# Minibinder substitutions against a LuxR-family regulator

The target was a two-component transcriptional regulator of the LuxR family from Bacteroidia, or possibly one domain of it.

Target sequence: MNTEVSEKIPIAVADDHSLFRKGLVSLLEDLDFIGEIHEASNGQELLDLLDRADPKPGLVLLDVRMPIMDGVEATERIRAKYPDMKIIILTMQDDENFIVFMIEKGINGYLLKNVEPEELEKALEMLRTRDIYFNERLTDLVVRALHSKGRRPAGIYYDSLFTERELEVIRLICEEYTNAEIADKLNVSKRTVEGHRTMIFEKAGIRNTAGLVLYAVRNGIVKT

Starting binder: SPENRLLVERPLEVMKQTDSPSILAYYAGAVVSIASREDDPEERAEFERLADEADAEFRRRNQ

Modelled complex:
């Protein structure tokens, strides 16, 4: 006599905002296909629990901004060690270049933290049997971004690429100040300003001032 | 910011109407997470206050 066994999938949730994480867990407990729910408050805690869990979670809901180890590094480490584990980013970051960046890291889904509970359930249910979930709003974006793969992705930028002085110079260039005016404002020589411009152009991978202005607007260095 | 205000609008609306403790907790957490990223401290406090008011109202109508 066979007894039907309901398959339930263990899941891990990593998010440093305890109220959000507990609310998310409460929603997940209402889903009949979800098994044990593991909780972590950062990427390192997540990796530690994944190492010792048996059975391993089949799904991971992963915040990006977390202390100690963020979601970008956690994604890289999980993908390297657990290639079949499905990673769903759950974040407030809505920038298309960041989404493409995360897809290239090997995520299986990308959701905003304000996603409707019904869409969250749909995504998790589909990822039980499929490798990828992106909602309709994101699918066209992802397809277009992947077709432009031969270009450097605009707008993916970590805050440490430019020094504070370089950021000041970028902002003054975007305000249309000459090298002499920038030198006066910063109390440095024109040669020093020229040195900063050279390093800025090299770091940004651009060839002229118009390209720098566009780069600065796209990356939030200046406002339009 | 207009972007953050847009992101909290639906969660706050649902919190005022829902009878589900799970949905309330989920969206309260979402609003707090969004507020933590708001650069304007007055607007940040407003988002947190609105979430608290919705939570308190939920508790009153559910005892």
């Amino acid at each position: 006599m066979n007894t039907e066994v309901s398959e339930k999938i263990p899941i891990a949730v990593a998010d440093d905002h305890s109220l959000f994480r507990k609310g998310l867990v409460s929603l997940l407990e209402d889903l009949d296909f979800i098994g044990e729910i593991h909780e972590a408050s950062n990427g390192q805690e997540l990796l530690d629990l994944l190492d010792r869990a048996d059975p391993k979670p089949g799904l991971v809901l992963l915040d990006v901004r977390m202390p100690i180890m963020d979601g970008v590094e956690a994604t890289e480490r999980i993908r390297a060690k657990y290639p079949d584990m499905k990673i769903i980013i759950l974040t407030m970051q809505d920038d298309e270049n960041f989404i493409v960046f995360m897809i290239e890291k090997g995520i299986n889904g990308y959701l905003l933290k304000n996603v409707e509970p019904e869409e969250l359930e749909k995504a998790l249910e589909m990822l039980r049997t499929r490798d990828i979930y992106f909602n309709e709003r994101l699918t066209d974006l992802v397809v277009r971004a992947l077709h432009s793969k031969g270009r450097r992705p605009a707008g993916i930028y970590y805050d440490s690429l430019f020094t504070e002085r370089e950021l000041e110079v970028i902002r003054l260039i975007c305000e249309e100040y000459t090298n002499a005016e920038i030198a006066d404002k910063l109390n440095v020589s024109k040669r020093t300003v020229e040195g900063h411009r050279t390093m800025i152009f090299e770091k940004a991978g651009i060839r002229n001032t118009a390209g720098l202005v566009l780069y600065a607007v796209r990356n939030g260095i200046v406002k339009t | 910011s207009p972007e953050n205000r847009l992101l909290v609008e639906r969660p706050l609306e649902v919190m005022k109407q829902t009878d589900s403790p799970s949905i309330l907790a989920y969206y309260a957490g979402a609003v707090v997470s969004i507020a933590s990223r708001e650069d304007d401290p007055e607007e940040r406090a407003e988002f947190e206050r609105l979430a608290d008011e919705a939570d308190a109202e939920f508790r009153r109508r559910n005892q």

Every structure and binding outcome here came from a prediction, and none was measured.

## Val32 to Ala

Val32 to Ala, in the binder's second helix, was flagged as probably binding far more tightly than the starting design. Both side chains only grazed the target's Leu19, but in the variant the binder's Asp55 also settled against that leucine. Trimming the branched valine may have let the surfaces fit more closely, and alanine generally suits a helix better, though the contact changes were modest for so large a gain. This variant became the template.

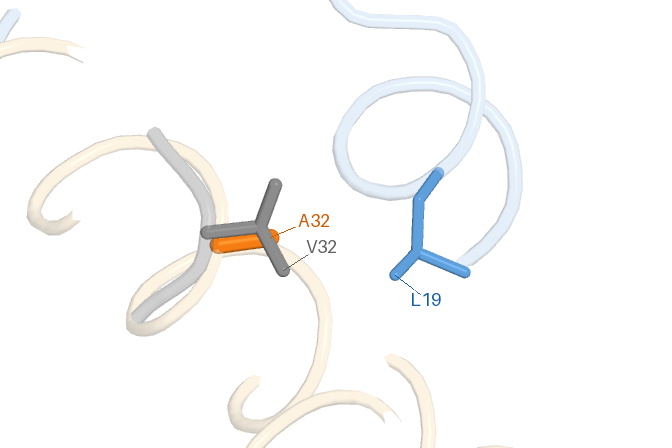
Val32 to Ala beside target Leu19, with the old side chain in gray, the new one in orange and the target in blue. Throughout, dashed lines are the polar contacts of just the one model drawn; the description keeps to bonds found in a majority of the models.

## Ser33 to Phe

The predicted change in binding for Ser33 to Phe was a large decrease. The serine, also on helix 2, had formed a hydrogen bond with the target's Lys113, which a phenylalanine side chain cannot make. The variant could not be placed reliably on the target, so the cause remained uncertain. On this template, the ring may have found nothing to compensate for the lost bond. Ser33 stayed.

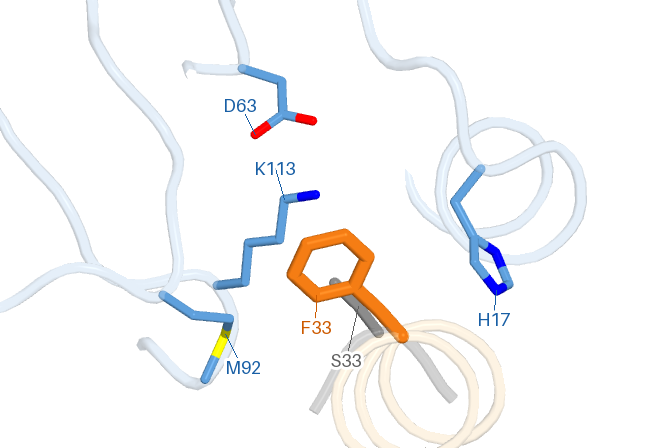
Ser33 to Phe with target His17, Asp63, Met92 and Lys113.

## Ala30 to Leu

Introducing Ala30 to Leu was predicted to raise binding. From the middle of helix 2, alanine had reached only the target's Phe20. Leucine kept that contact and extended to the target's Met92, Lys113 and Asn114, probably burying more nonpolar surface, including the hydrocarbon part of the lysine.

Nearby, the binder's Tyr26 gained contact with target Gly23 but lost its packing against Pro117 and its hydrogen bond to the Val115 backbone. A backbone hydrogen bond between binder Leu7 and target Asn114 also disappeared. The added packing apparently outweighed these losses, and Leu30 joined Ala32 in the template.

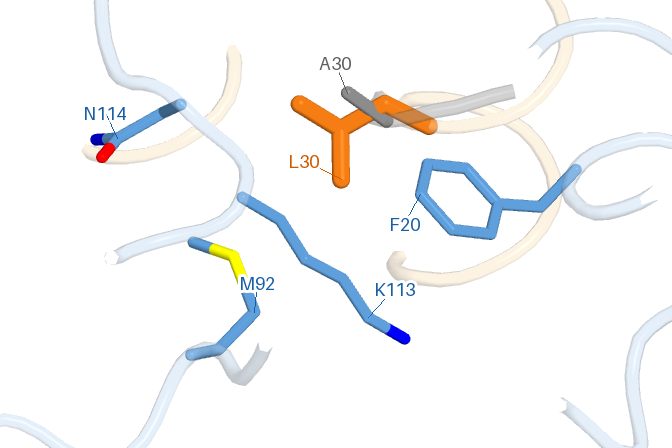
Ala30 to Leu among target Phe20, Met92, Lys113 and Asn114.

## Ser22 to Gly

Ser22 to Gly came out as probably far looser than the template. Near the start of helix 2, the serine had rested against the target's Ser26 and Leu27 and hydrogen-bonded to its Asp30. With glycine, no dependable binding arrangement emerged. Removing the hydroxyl likely cost a polar anchor, and glycine's flexibility may also have frayed the helix. The template kept Ser22.

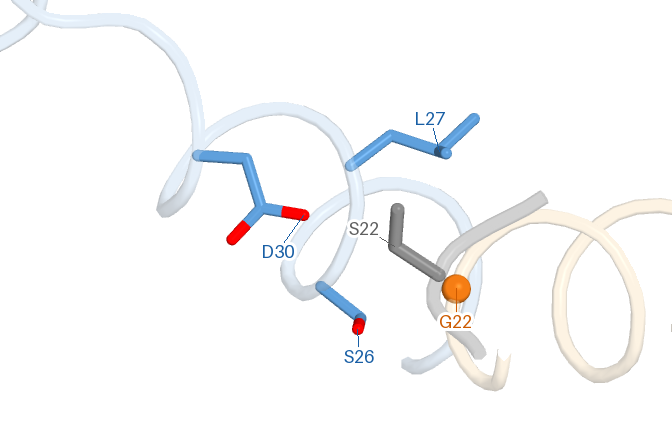
Ser22 to Gly facing target Ser26, Leu27 and Asp30.

## Ser33 to Thr

For Ser33 to Thr, the computed change in binding was essentially none. In this template the serine lay against the target's His17, whereas threonine only brushed His17, Phe20, Met92 and Lys113.

Other contacts shifted in both directions. For example, binder Tyr26 regained target Pro117, while binder Leu30 lost target Phe20. The gains and losses may simply have cancelled, and the substitution was not carried forward.

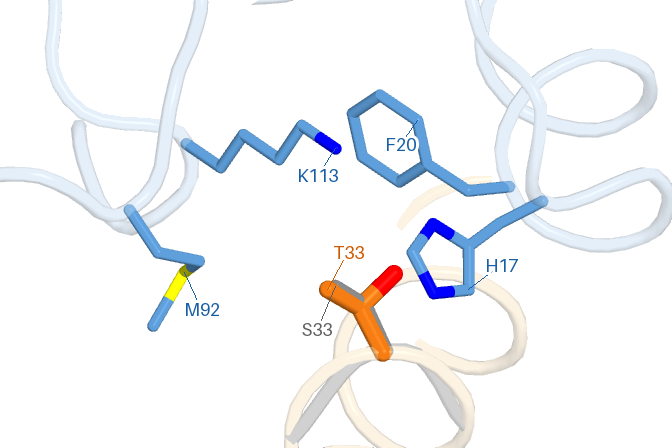
Ser33 to Thr near target His17, Phe20, Met92 and Lys113, with the old binder overlaid on the new pose.

## Tyr27 to His

Introducing Tyr27 to His was expected to lower binding. This helix 2 tyrosine had packed against the target's Pro117 and hydrogen-bonded to the backbone of its Val115. Histidine preserved the proline contact but lost the bond, plausibly because the shorter side chain could not reach as far as the tyrosine hydroxyl. A new contact between binder Asp55 and target Leu19 did not make up the difference, so Tyr27 remained.

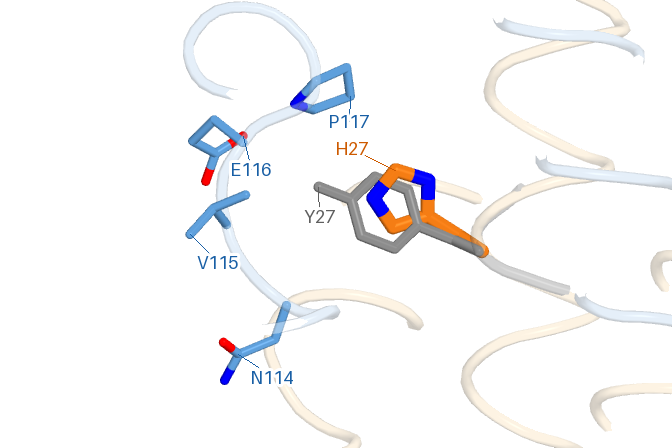
Tyr27 to His alongside target Asn114, Val115, Glu116 and Pro117.

## Tyr26 to Lys

Tyr26 to Lys was flagged as likely to bind much more loosely than the template. The tyrosine had projected from helix 2 onto the target's Phe20, Gly23, Leu24 and Leu27, while hydrogen-bonding to the backbone of target Lys113. The lysine variant gave no trustworthy complex. A flexible, charged side chain was presumably a poor replacement for a ring on this hydrophobic patch, and the template was unchanged.

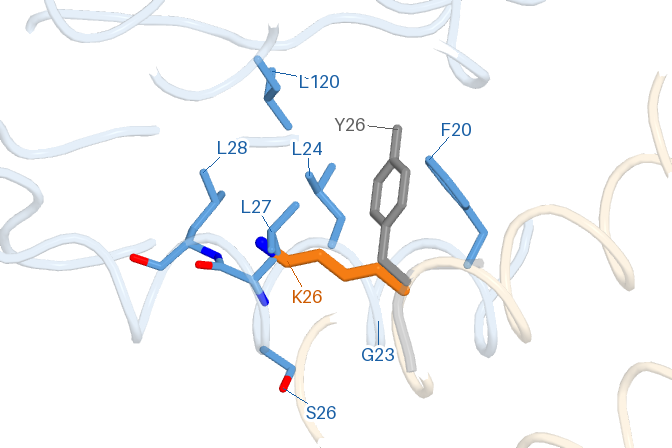
Tyr26 to Lys, overlaid on the earlier design's pose, with target residues including Phe20, Gly23, Leu24 and Leu27.

## Arg59 to Met

The modelled effect of Arg59 to Met was a large decrease in binding. On the binder's third helix, the arginine had sat close to the target's Lys22, so removing its positive charge might have relieved some repulsion. Methionine made only glancing contact with that lysine.

Elsewhere, binder Tyr27 traded its hydrogen bond to the target's Val115 backbone for one to Glu116, and binder Tyr26 and Asp55 gained packing. These contacts did not explain the drop. Arg59 was retained.

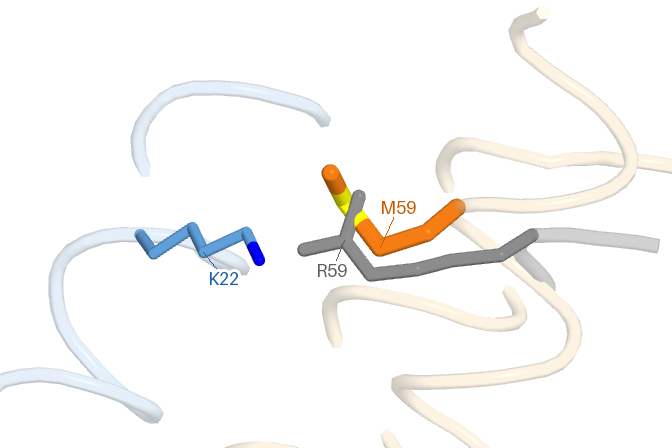
Arg59 to Met next to target Lys22.

## Gly29 to Ala

Introducing Gly29 to Ala was predicted to lower binding sharply. This helix 2 glycine had made only slight contact with the target's Leu19 and Phe20, yet adding a methyl group left the binder without a convincing placement. Since alanine usually stabilizes a helix relative to glycine, crowding seemed the likelier cause, with the helix perhaps passing too close to the target to allow a side chain. Gly29 stayed.

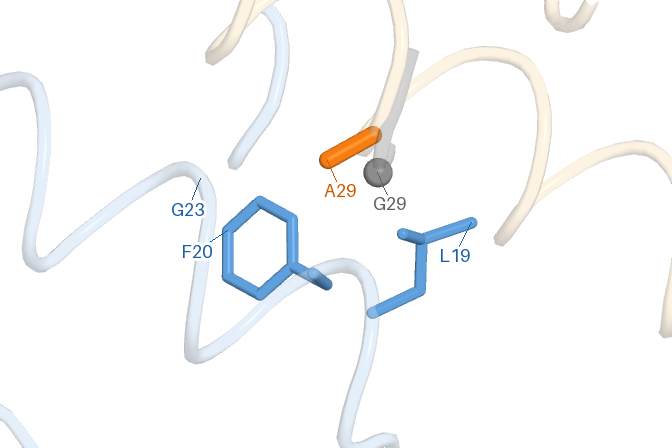
Gly29 to Ala opposite target Leu19, Phe20 and Gly23.

## Ser33 to Phe with Leu30 present

Ser33 to Phe, now made on the template carrying Leu30, was flagged as probably tighter. Serine had packed only against the target's His17, while the ring covered His17, Met92 and Lys113. Binder Tyr26 gave up target Gly23 but recovered Pro117 and the Val115 backbone bond, and binder Tyr27 moved its hydrogen bond from target Val115 to Glu116.

The same substitution had been strongly disfavored with Ala30, so its effect depended on the residue one helical turn away. Leu30 may have seated the helix in a way that accommodated the ring, and by now Ser33 had no bond to target Lys113 to lose. Phe33 entered the template.

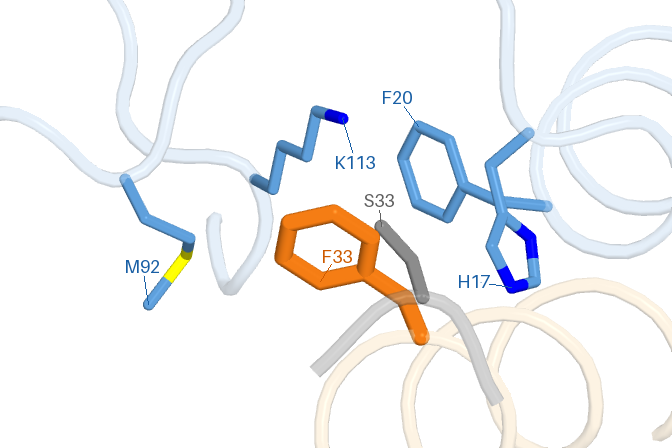
Ser33 to Phe with target His17, Phe20, Met92 and Lys113.

## Tyr26 to Met

For Tyr26 to Met, the predicted change in binding was a steep decrease. In the updated template, the tyrosine lay against the target's Phe20, Leu24, Leu27 and Pro117 and hydrogen-bonded to the backbone at Lys113 and Val115. Methionine offered neither a flat ring nor a hydroxyl, and its complex could not be modelled with confidence. Hydrophobicity alone appeared insufficient, and Tyr26 was kept.

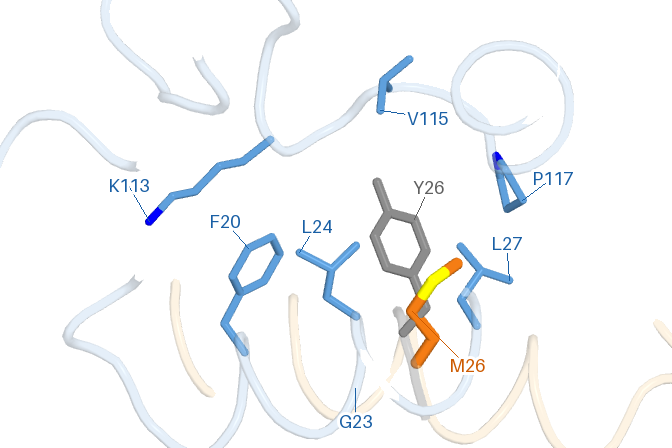
Tyr26 to Met, overlaid on the earlier design's pose, with target residues including Phe20, Leu24, Lys113 and Val115.

## Ser22 to Gln

Introducing Ser22 to Gln was expected to weaken binding greatly. The serine had contacted the target's Leu27 and hydrogen-bonded to its Asp30. Glutamine can also donate hydrogen bonds, but this variant had no well-defined position on the target. Together with the glycine result, that suggested a need for a side chain both polar and short. Serine stayed in place.

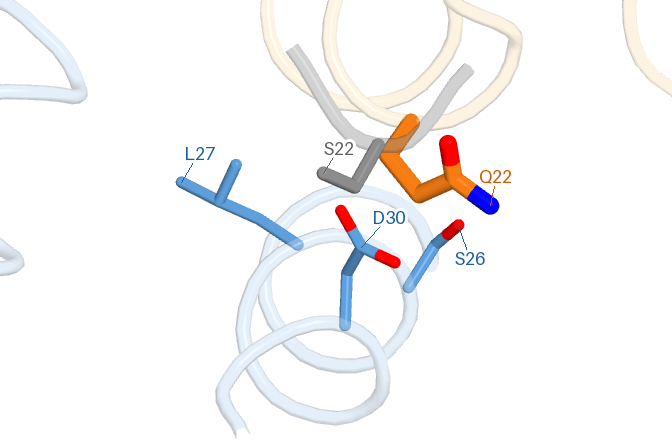
Ser22 to Gln beside target Ser26, Leu27 and Asp30.

## Tyr26 to Phe

Tyr26 to Phe came out as probably much looser than the template. Phenylalanine retained the ring that had covered the target's hydrophobic patch and lacked only the hydroxyl, yet no reliable complex resulted. This pointed to the hydrogen bonds with the target's Lys113 and Val115 backbone as an important anchor, since a plain ring could bury those polar groups without giving them a partner. The template kept its tyrosine.

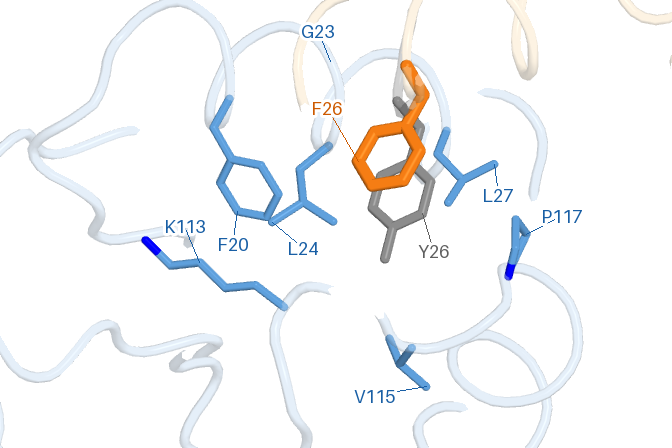
Tyr26 to Phe, overlaid on the earlier design's pose, with target residues including Phe20, Leu27, Lys113 and Val115.

## Ser36 to Glu

The computed change in binding for Ser36 to Glu was a decrease. Late in helix 2, the serine had scarcely reached the target's His17, whereas glutamate formed a hydrogen bond with it. That added contact did not account for the outcome, although desolvating and immobilizing a long, charged side chain may have cost more than the bond returned. Ser36 remained.

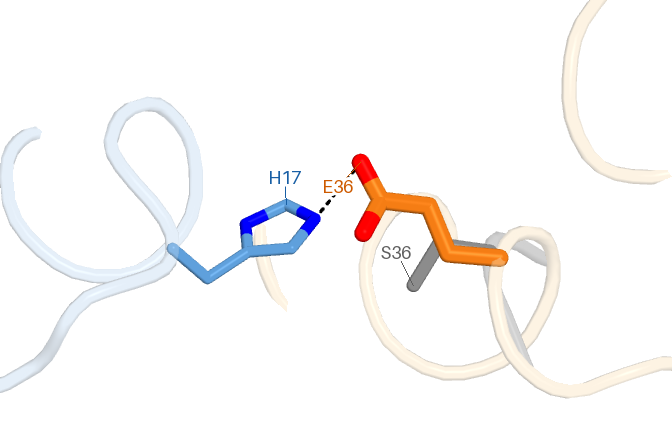
Ser36 to Glu near target His17.

## Ala25 to Tyr

Introducing Ala25 to Tyr was predicted to lower binding by a wide margin. The helix 2 alanine had lightly touched the target's Gly23 and Ser26, and tyrosine packed against that serine. The contacts offered no clear cause, but a bulky ring may have been awkward so close to the target helix. The substitution was dropped.

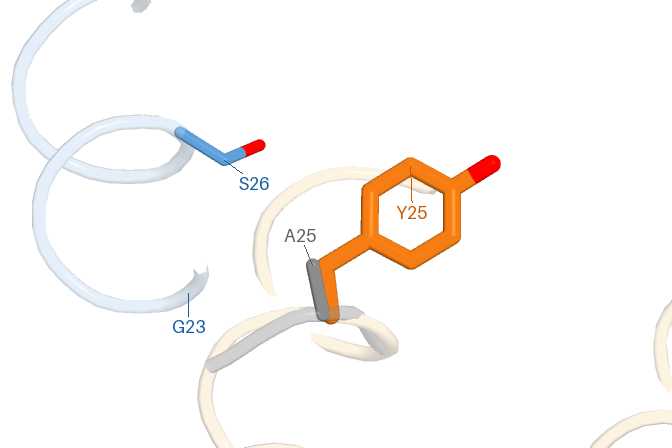
Ala25 to Tyr facing target Gly23 and Ser26.

## The resulting design and the target's preferences

The best design combined Val32 to Ala, Ala30 to Leu and Ser33 to Phe. It had a confidently modelled interface and was predicted to bind far better than the start.

Final binder: SPENRLLVERPLEVMKQTDSPSILAYYAGLVAFIASREDDPEERAEFERLADEADAEFRRRNQ

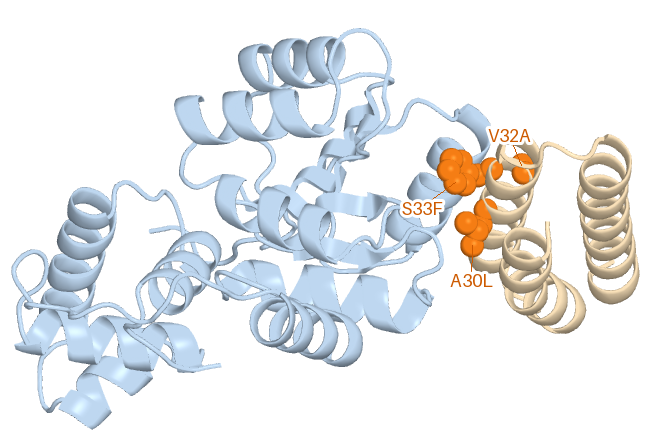
The whole final complex, with the target in pale blue, the binder in pale orange and the side chains that differ from the start as orange spheres.

The predictions favored an interface carried by helix 2 and anchored by Tyr26, with its ring on the target's Phe20, Leu24 and Leu27 and its hydroxyl bonded to the target's loop backbone. They also preferred a short hydrogen-bonding serine at binder position 22, facing target Asp30, and tyrosine over histidine at 27, beside target Glu116 and Pro117. From helix 1, the binder's Leu7 contacted target Met92 and its Arg10 formed a salt bridge with target Glu116, though neither was varied.

Larger hydrophobic side chains were favored toward the target's Met92 and Lys113, namely leucine at binder position 30 and, only with that leucine present, phenylalanine at 33. Along the target helix bearing Leu19 and Gly23, the preference was for small binder residues: Ala25, Gly29 and Ala32.

The predictions argued against enlarging those small residues, removing the Tyr26 hydroxyl, or shortening or lengthening Ser22. They also disfavored Ser36 to Glu and Arg59 to Met, even though one added a hydrogen bond and the other removed a like-charge pair.